The target is a Nudix hydrolase domain-containing protein from Verrucomicrobiota, and the starting design is a 73-residue minibinder with four helices. All structures and binding effects described here come from computation rather than measurement.

Target sequence: MALPSTSPPPNTPKRIRPVISCLLKHKDEILILKRSKLVGSFQGYWSCISGYMEKEEDPLETAYREVLEETRMPKEEISNHLLEGPFYSEAADVVFEAHWVLMETKIKRIVLDWEHEDCQWINSKKIPMEKVVPWLPTLIEYLLAKAEDI

Starting design: MSRLEEILDKFSDSTIEIAGFVFLAEFDLELAEKFFNDMVRNWRENPENSKEEKEAIEFMREYLEEARRRASQ

Predicted structure:
């Protein structure tokens, strides 16, 4: 599977938007979360933990913060991680800087915040293709493949 | 400021989904078009359609039209 460049496009005056996506894994299961009616877009779609990188954060710090905020899972329950990226893509005057994180968890207890209305631990080989955010299947396949190569 | 930047500034939780759509379109344009068509259908069937999501959908449609045009040359 080919991915976008790991370097920003050259000679771009465009605004770079760094974001993270984080996939939680417990044994052979991965966590997907259903976006609530309170979010601004893609309401009712299955996604994963995600968010913007804040000033002074690296991608792993962002991932831990978003995991705690969205699931209440504390850092101590994360036994291992894989950090991939950055991946760059360009649309109009914007350059997206995507960071993809896989985190292995010791437990499966999830307490959702307002951004999600449901969650599900699914078998990593049965990725849903209906009502999912567009990139979720690709992210899952990539990160699980990378984890197997270690 | 571009139309995409205005969307992203107003509706910050759309940034990640739009970024993911652009990434998907770069890997597999046919699959990106399938997801786009599903999103439009779902949006139209929702009686409380989000104006913010409509703007994102319009951007994605324009992006796919340009990408399809290049692929046919």
């Amino acid at each position: 599977m080919a991915l976008p460049s790991t370097s920003p496009p050259p000679n771009t005056p465009k605004r770079i938007r760094p974001v993270i996506s984080c996939l939680l894994k417990h044994k052979d299961e991965i966590l997907i979360l259903k976006r609530s009616k309170l979010v601004g877009s893609f309401q009712g779609y299955w996604s994963c933990i995600s968010g913007y990188m804040e000033k002074e954060e690296d991608p792993l710090e962002t991932a831990y913060r978003e995991v705690l905020e969205e699931t209440r899972m504390p850092k101590e329950e994360i036994s291992n991680h894989l950090l991939e990226g950055p991946f760059y893509s360009e649309a109009a005057d914007v350059v997206f800087e995507a960071h993809w994180v896989l985190m292995e968890t010791k437990i499966k207890r999830i307490v959702l915040d307002w951004e999600h209305e449901d969650c599900q631990w699914i078998n990593s080989k049965k990725i849903p293709m209906e009502k999912v955010v567009p990139w979720l299947p690709t992210l899952i396949e990539y990160l699980l493949a990378k984890a197997e190569d270690i | 400021m571009s139309r995409l930047e205005e969307i992203l500034d107003k509706f910050s939780d759309s940034t990640i989904e739009i970024a993911g759509f652009v990434f998907l379109a770069e890997f597999d344009l046919e699959l990106a078009e399938k997801f786009f068509n599903d999103m439009v259908r779902n949006w139209r069937e929702n009686p409380e359609n989000s104006k913010e999501e409509k703007e994102a959908i319009e951007f994605m449609r324009e992006y796919l039209e340009e990408a399809r045009r290049r692929a046919s040359q």

Binder helix 2 forms much of the interface. Its I16 lies against target V19, S50 and G51, its E17 pairs with target R35, and its A19 and V22 rest on target F96. Helix 1 covers target V94 and F96 beside the basic R15 and R17, while helix 3 reaches target F42, Y45 and P134. Substitutions always refer to binder positions.

## Design 1: S12→M/Y63→I

The model indicates that S12→M/Y63→I leaves interface strength about the same. In helix 2, methionine only grazes target Y52, as serine does. In helix 4, isoleucine gives up the tyrosine's packing on target A91, suggesting that this contact is dispensable here. Neither substitution is kept.

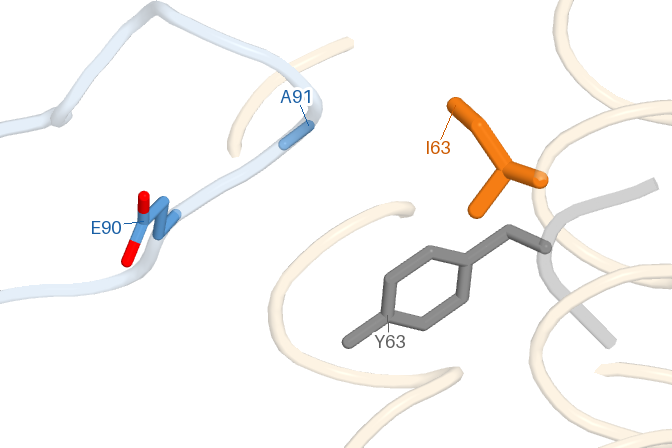
Y63→I near target E90 and A91, with the old side chain gray, the new one orange and target residues blue. In every panel, a dashed line is a polar contact in that particular model; a bond that most other predictions lack is treated as absent in the text.

## Design 2: G20→K/D38→V

With G20→K/D38→V, predicted affinity worsens. Originally, G20 in helix 2 lightly touches target W135, and D38 in helix 3 lightly touches target Y45. The variant has no reliable pose, so its contacts cannot be read. Lysine may not fit where glycine sits, but neither substitution is tested alone.

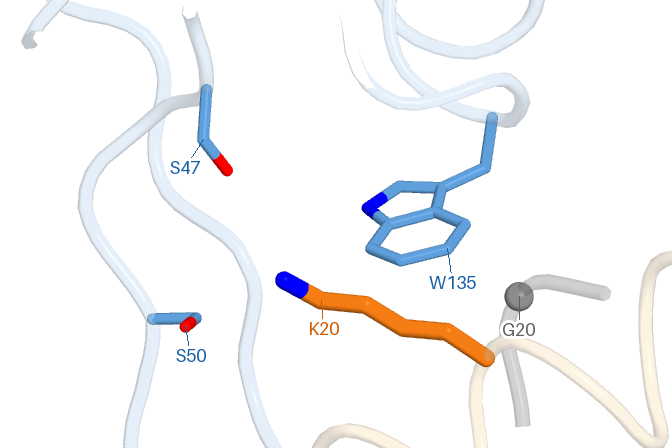
G20→K with target S47, S50 and W135.

## Design 3: S50→P

The sequence containing S50→P is predicted to bind about as tightly as the running best. This loop serine hydrogen-bonds to the backbone of target G40, whereas proline has no hydroxyl and only brushes target Q43. The bond appears to matter little, and serine stays.

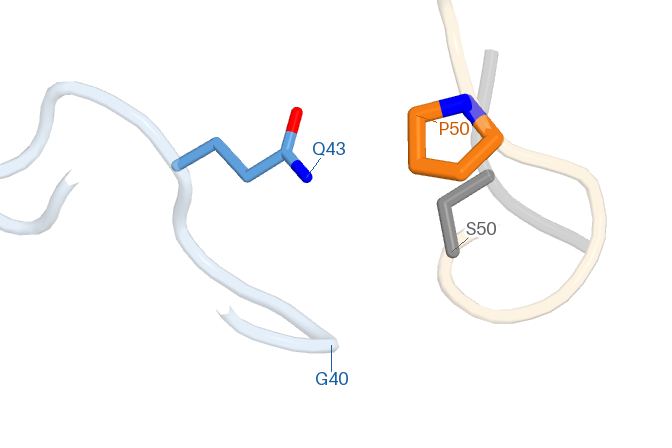
S50→P with target G40 and Q43.

## Design 4: F21→I

In the F21→I variant, modelled recognition of the target is poorer. The phenylalanine in helix 2 packs against target P134, while the isoleucine variant cannot be placed with confidence. A flat ring may suit the proline surface better than a shorter, branched side chain.

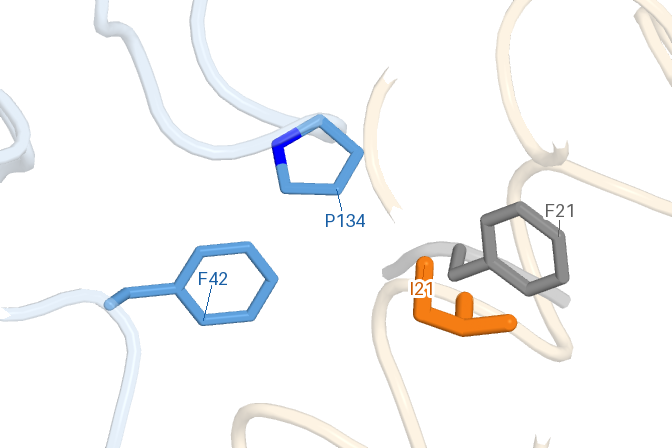
F21→I with target F42 and P134.

## Design 5: I16→P/N42→E

I16→P/N42→E is expected to make the binder bind better, and this design becomes the running best. Proline, near the start of helix 2 where helices tolerate it, retains the packing on target V19, S50 and G51. In helix 3, glutamate keeps the asparagine's hydrogen bond to target Y45 and adds a salt bridge to target K131. Either substitution could account for the gain.

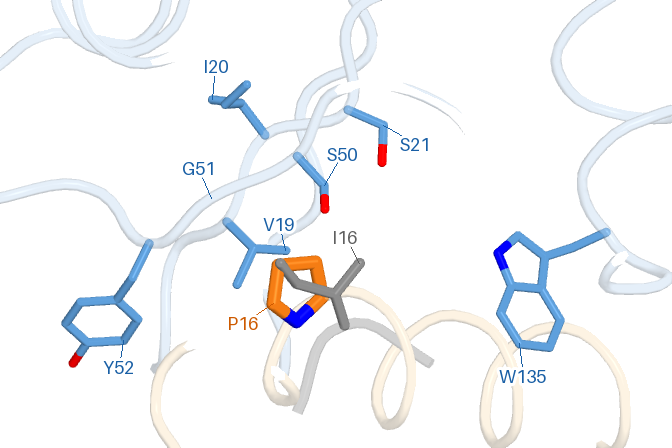
I16→P with target V19, S50, G51 and Y52.

## Design 6: E17→H

Variant E17→H has higher predicted affinity and is carried forward. Glutamate forms a salt bridge with target R35, hydrogen-bonds to target S47 and S50, and packs on target R35, F42 and W135. Histidine retains that packing, extends it to S47, and hydrogen-bonds to R35 and S47. A polar ring plausibly suits this partly aromatic pocket well enough to outweigh the lost charge pair.

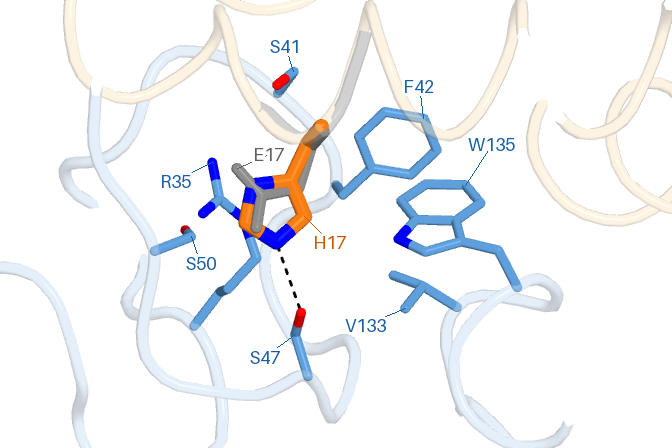
E17→H with target R35, F42, S47, S50 and W135.

## Design 7: F11→S/F59→N

According to the model, F11→S/F59→N greatly weakens the interface. The loop residue F11 packs on target G40, which serine scarcely reaches. In helix 4, asparagine loses the faint contact of F59 with target A91. These losses are small, so removing two aromatic side chains may also disturb the binder's own packing.

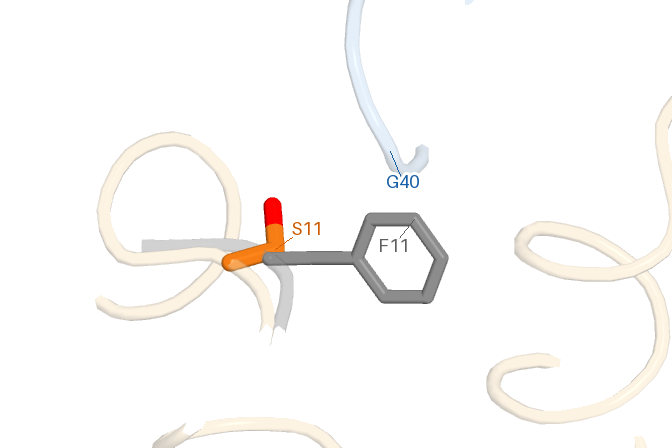
F11→S with target G40.

## Design 8: F11→Y/S12→D

Predicted affinity is maintained with F11→Y/S12→D, which is not adopted. The original residues pack on target G40 and Y52, respectively, and neither replacement holds a steady target contact. Losing the G40 contact is therefore unlikely to explain design 7 by itself.

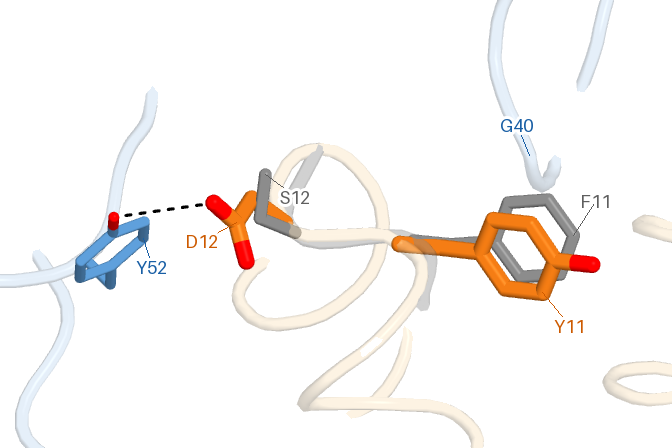
F11→Y/S12→D with target G40 and Y52.

## Design 9: F35→Y

The sequence containing F35→Y is computed to bind far more loosely. Phenylalanine in helix 3 packs on target F42, Y45 and P134, but tyrosine retains only P134. Binder M39 also loses target Y45. The added hydroxyl probably fits poorly in this largely nonpolar patch and displaces the ring.

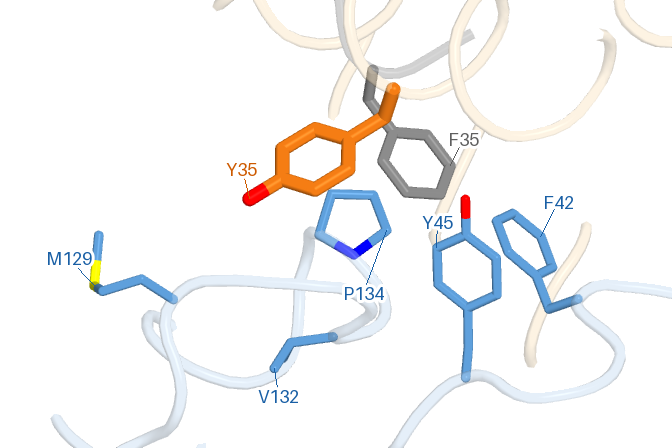
F35→Y with target F42, Y45 and P134.

## Design 10: P16→I

With P16→I, predicted recognition is much poorer than in the running best. This reversion isolates position 16 and supports a real contribution from proline. Both residues pack on target V19, S50 and G51, but with isoleucine the neighboring binder T15 loses target V19 and F96. Proline may help by shaping the start of helix 2.

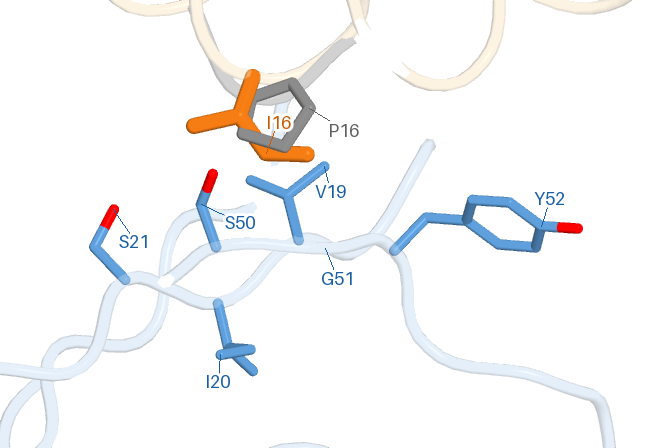
P16→I with target V19, S50 and G51.

## Design 11: A19→V

A19→V makes the binder bind much worse in the model. Alanine rests on target F96, and valine touches target V19 as well. However, binder T15, V22 and F23 lose contact with target F96, A91 and W135, respectively. The bulkier side chain appears to wedge helix 2 away from the surface.

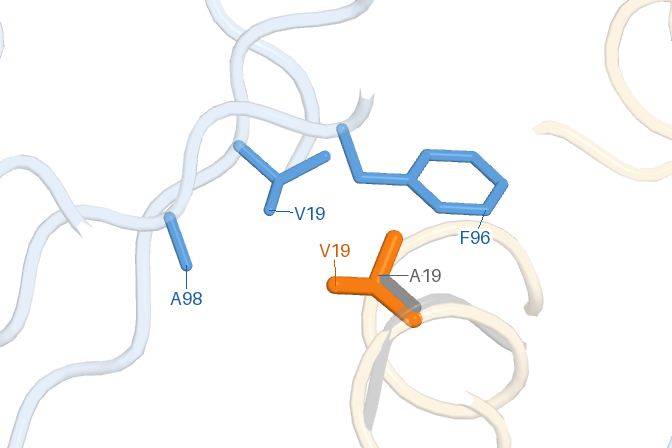
A19→V with target V19, F96 and A98.

## Design 12: D13→V

For D13→V, computed affinity is similar to that of the running best, and aspartate stays. Valine preserves the packing on target V39 and W114 but loses the salt bridge to target R35 and the hydrogen bond to the target G40 backbone. Those polar contacts seem replaceable, perhaps offset by new packing such as binder F21 on target W135.

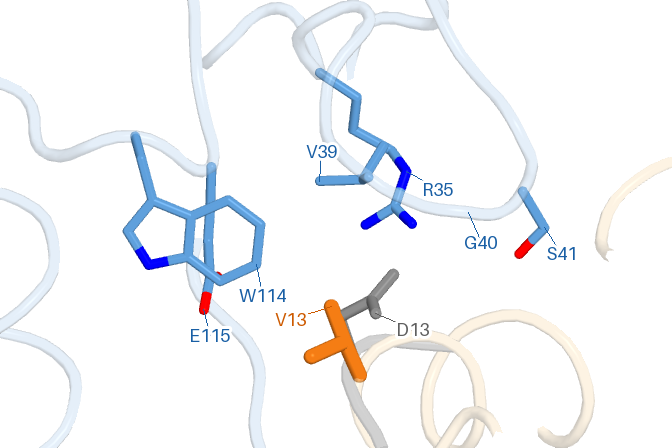
D13→V with target R35, V39, G40 and W114.

## Design 13: E5→D

The model finds interface strength essentially unchanged by E5→D, which is not kept. Glutamate in helix 1 forms salt bridges with target R15 and R17 and packs on target R15 and V94. The shorter aspartate loses that packing but still pairs with R17, while binder D9 takes up R15. Either acid seems adequate, despite the like charge of nearby target D93.

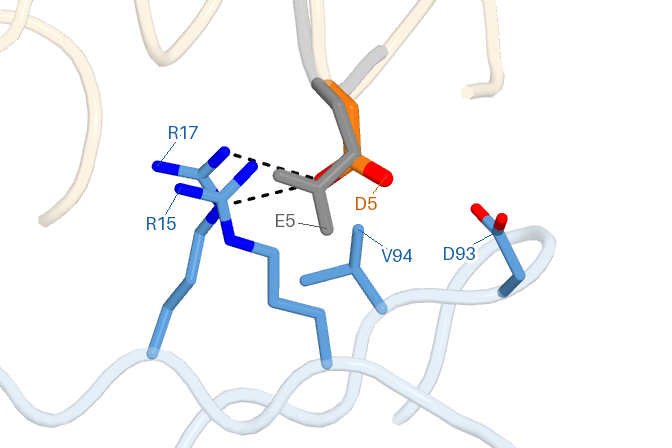
E5→D with target R15, R17, D93 and V94.

## Design 14: F35→I

Expected affinity falls with F35→I. Isoleucine only skims target F42 and Y45 and loses target P134, all of which phenylalanine packs against. Binder H17 also loses target S47 and W135. Together with design 9, this suggests that the site needs both the reach of a ring and a nonpolar tip.

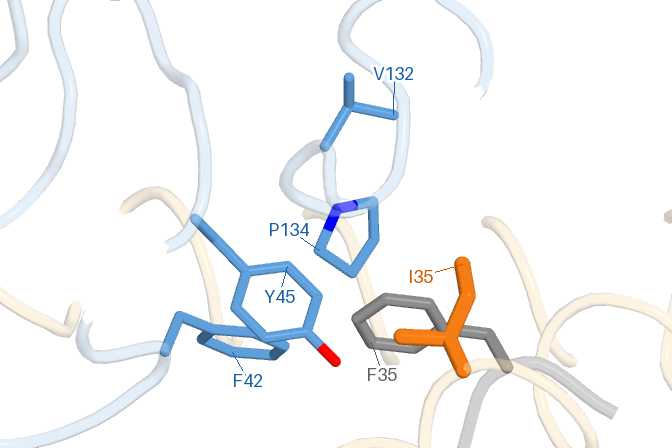
F35→I with target F42, Y45 and P134.

## Design 15: E6→R

The sequence containing E6→R is predicted to bind more tightly and becomes the running best. Neither residue at this helix 1 position contacts the target steadily, and the only change in contacts is that binder E5 stops packing on target R15. The contacts do not explain the gain.

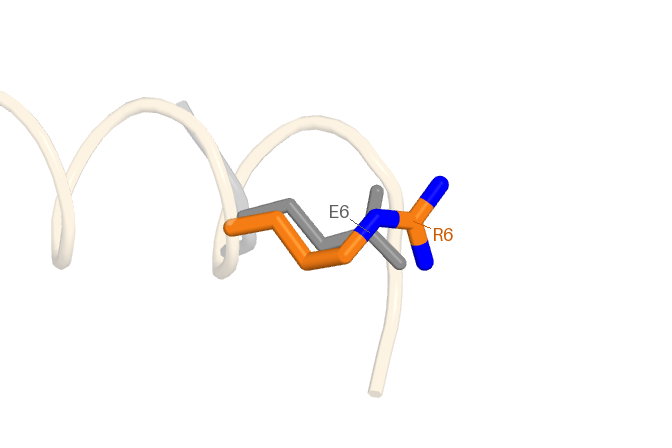
E6→R, with no target residue close enough to be drawn.

## Design 16: E5→G

In the E5→G variant, modelled recognition is poorer than in the running best. The salt bridge to target R15 disappears, and glycine offers only a backbone hydrogen bond to target R17. Since aspartate is tolerated, the likely cost is the missing negative charge, possibly compounded by glycine loosening the helix.

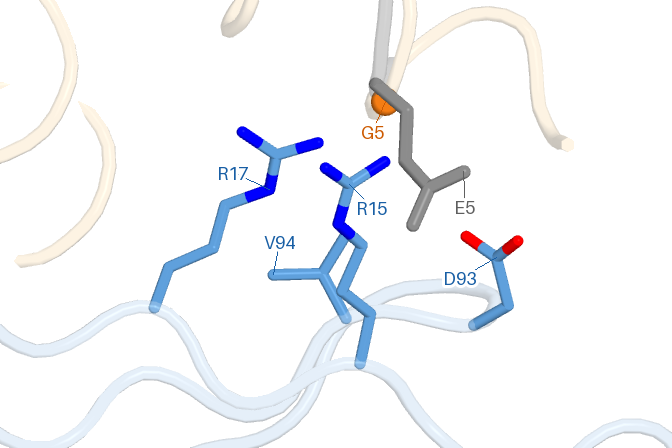
E5→G with target R15, R17, D93 and V94.

## Design 17: M1→Q/S50→P

M1→Q/S50→P is predicted to make the binder bind worse. Neither residue at position 1 has a steady target contact. Proline removes the serine's hydrogen bond, now made to target Q43, and nearby binder E48 loses its salt bridge to target K37. Because S50→P is neutral in design 3, the decline could reflect either M1→Q or the changed background.

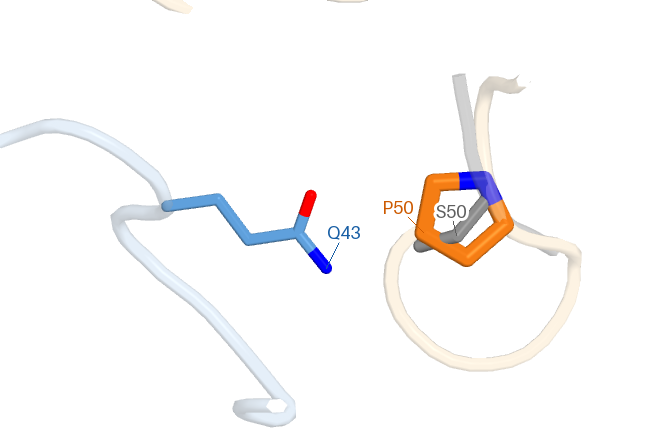
S50→P with target Q43.

## Design 18: P16→G/A19→M

Variant P16→G/A19→M has far lower predicted affinity. Glycine gives up proline's packing and only grazes target V19 and S50. Methionine reaches beyond target F96 to target V19 and A98, while binder T15 loses target Y52 and F96. A cavity at 16 and crowding at 19 are both plausible, but their effects cannot be separated.

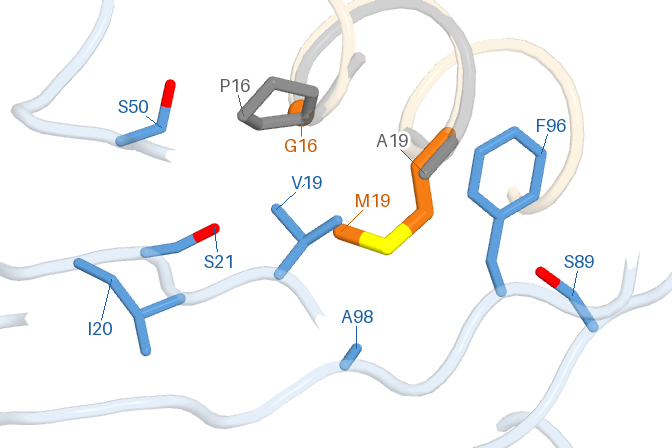
P16→G/A19→M with target V19, S50, F96 and A98.

## Overall result

Design 15 is the best overall, carrying E6→R/I16→P/E17→H/N42→E. It is predicted to bind far better than the starting design, and its interface is modelled with confidence.

Final sequence: MSRLERILDKFSDSTPHIAGFVFLAEFDLELAEKFFNDMVREWRENPENSKEEKEAIEFMREYLEEARRRASQ

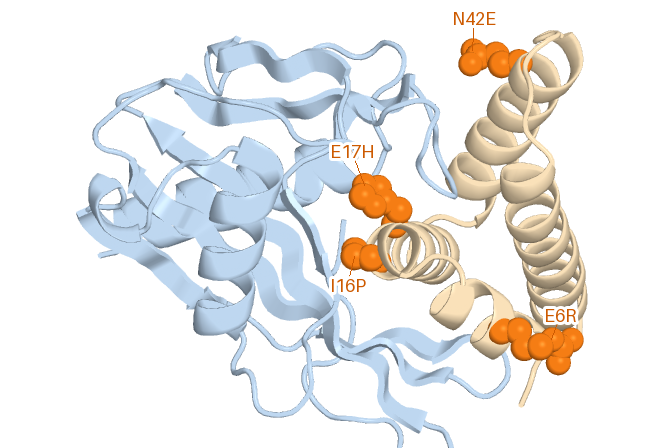
The final complex, with the target pale blue, the binder pale orange and side chains that differ from the start as orange spheres.

## What the predictions favor

The predictions favor a closely seated helix 2, with proline at 16 against target V19, S50 and G51, histidine at 17 among target R35, F42, S47 and W135, and a small alanine at 19 over target F96. Phenylalanine is preferred at 21, near target P134 and W135, and at 35, against target F42, Y45 and P134.

Around this center, they favor an acid at 5 facing target R15 and R17, and arginine at 6 for reasons that remain unclear. Glutamate at 42 complements target K131, although its benefit is never isolated. Positions 12, 13 and 63 appear more permissive.

The changes to avoid are added bulk at 19, isoleucine at 16, 21 or 35, tyrosine at 35 and glycine at 5. Replacing G20 or removing the rings at 11 and 59 also warrants caution, though that evidence comes only from paired substitutions.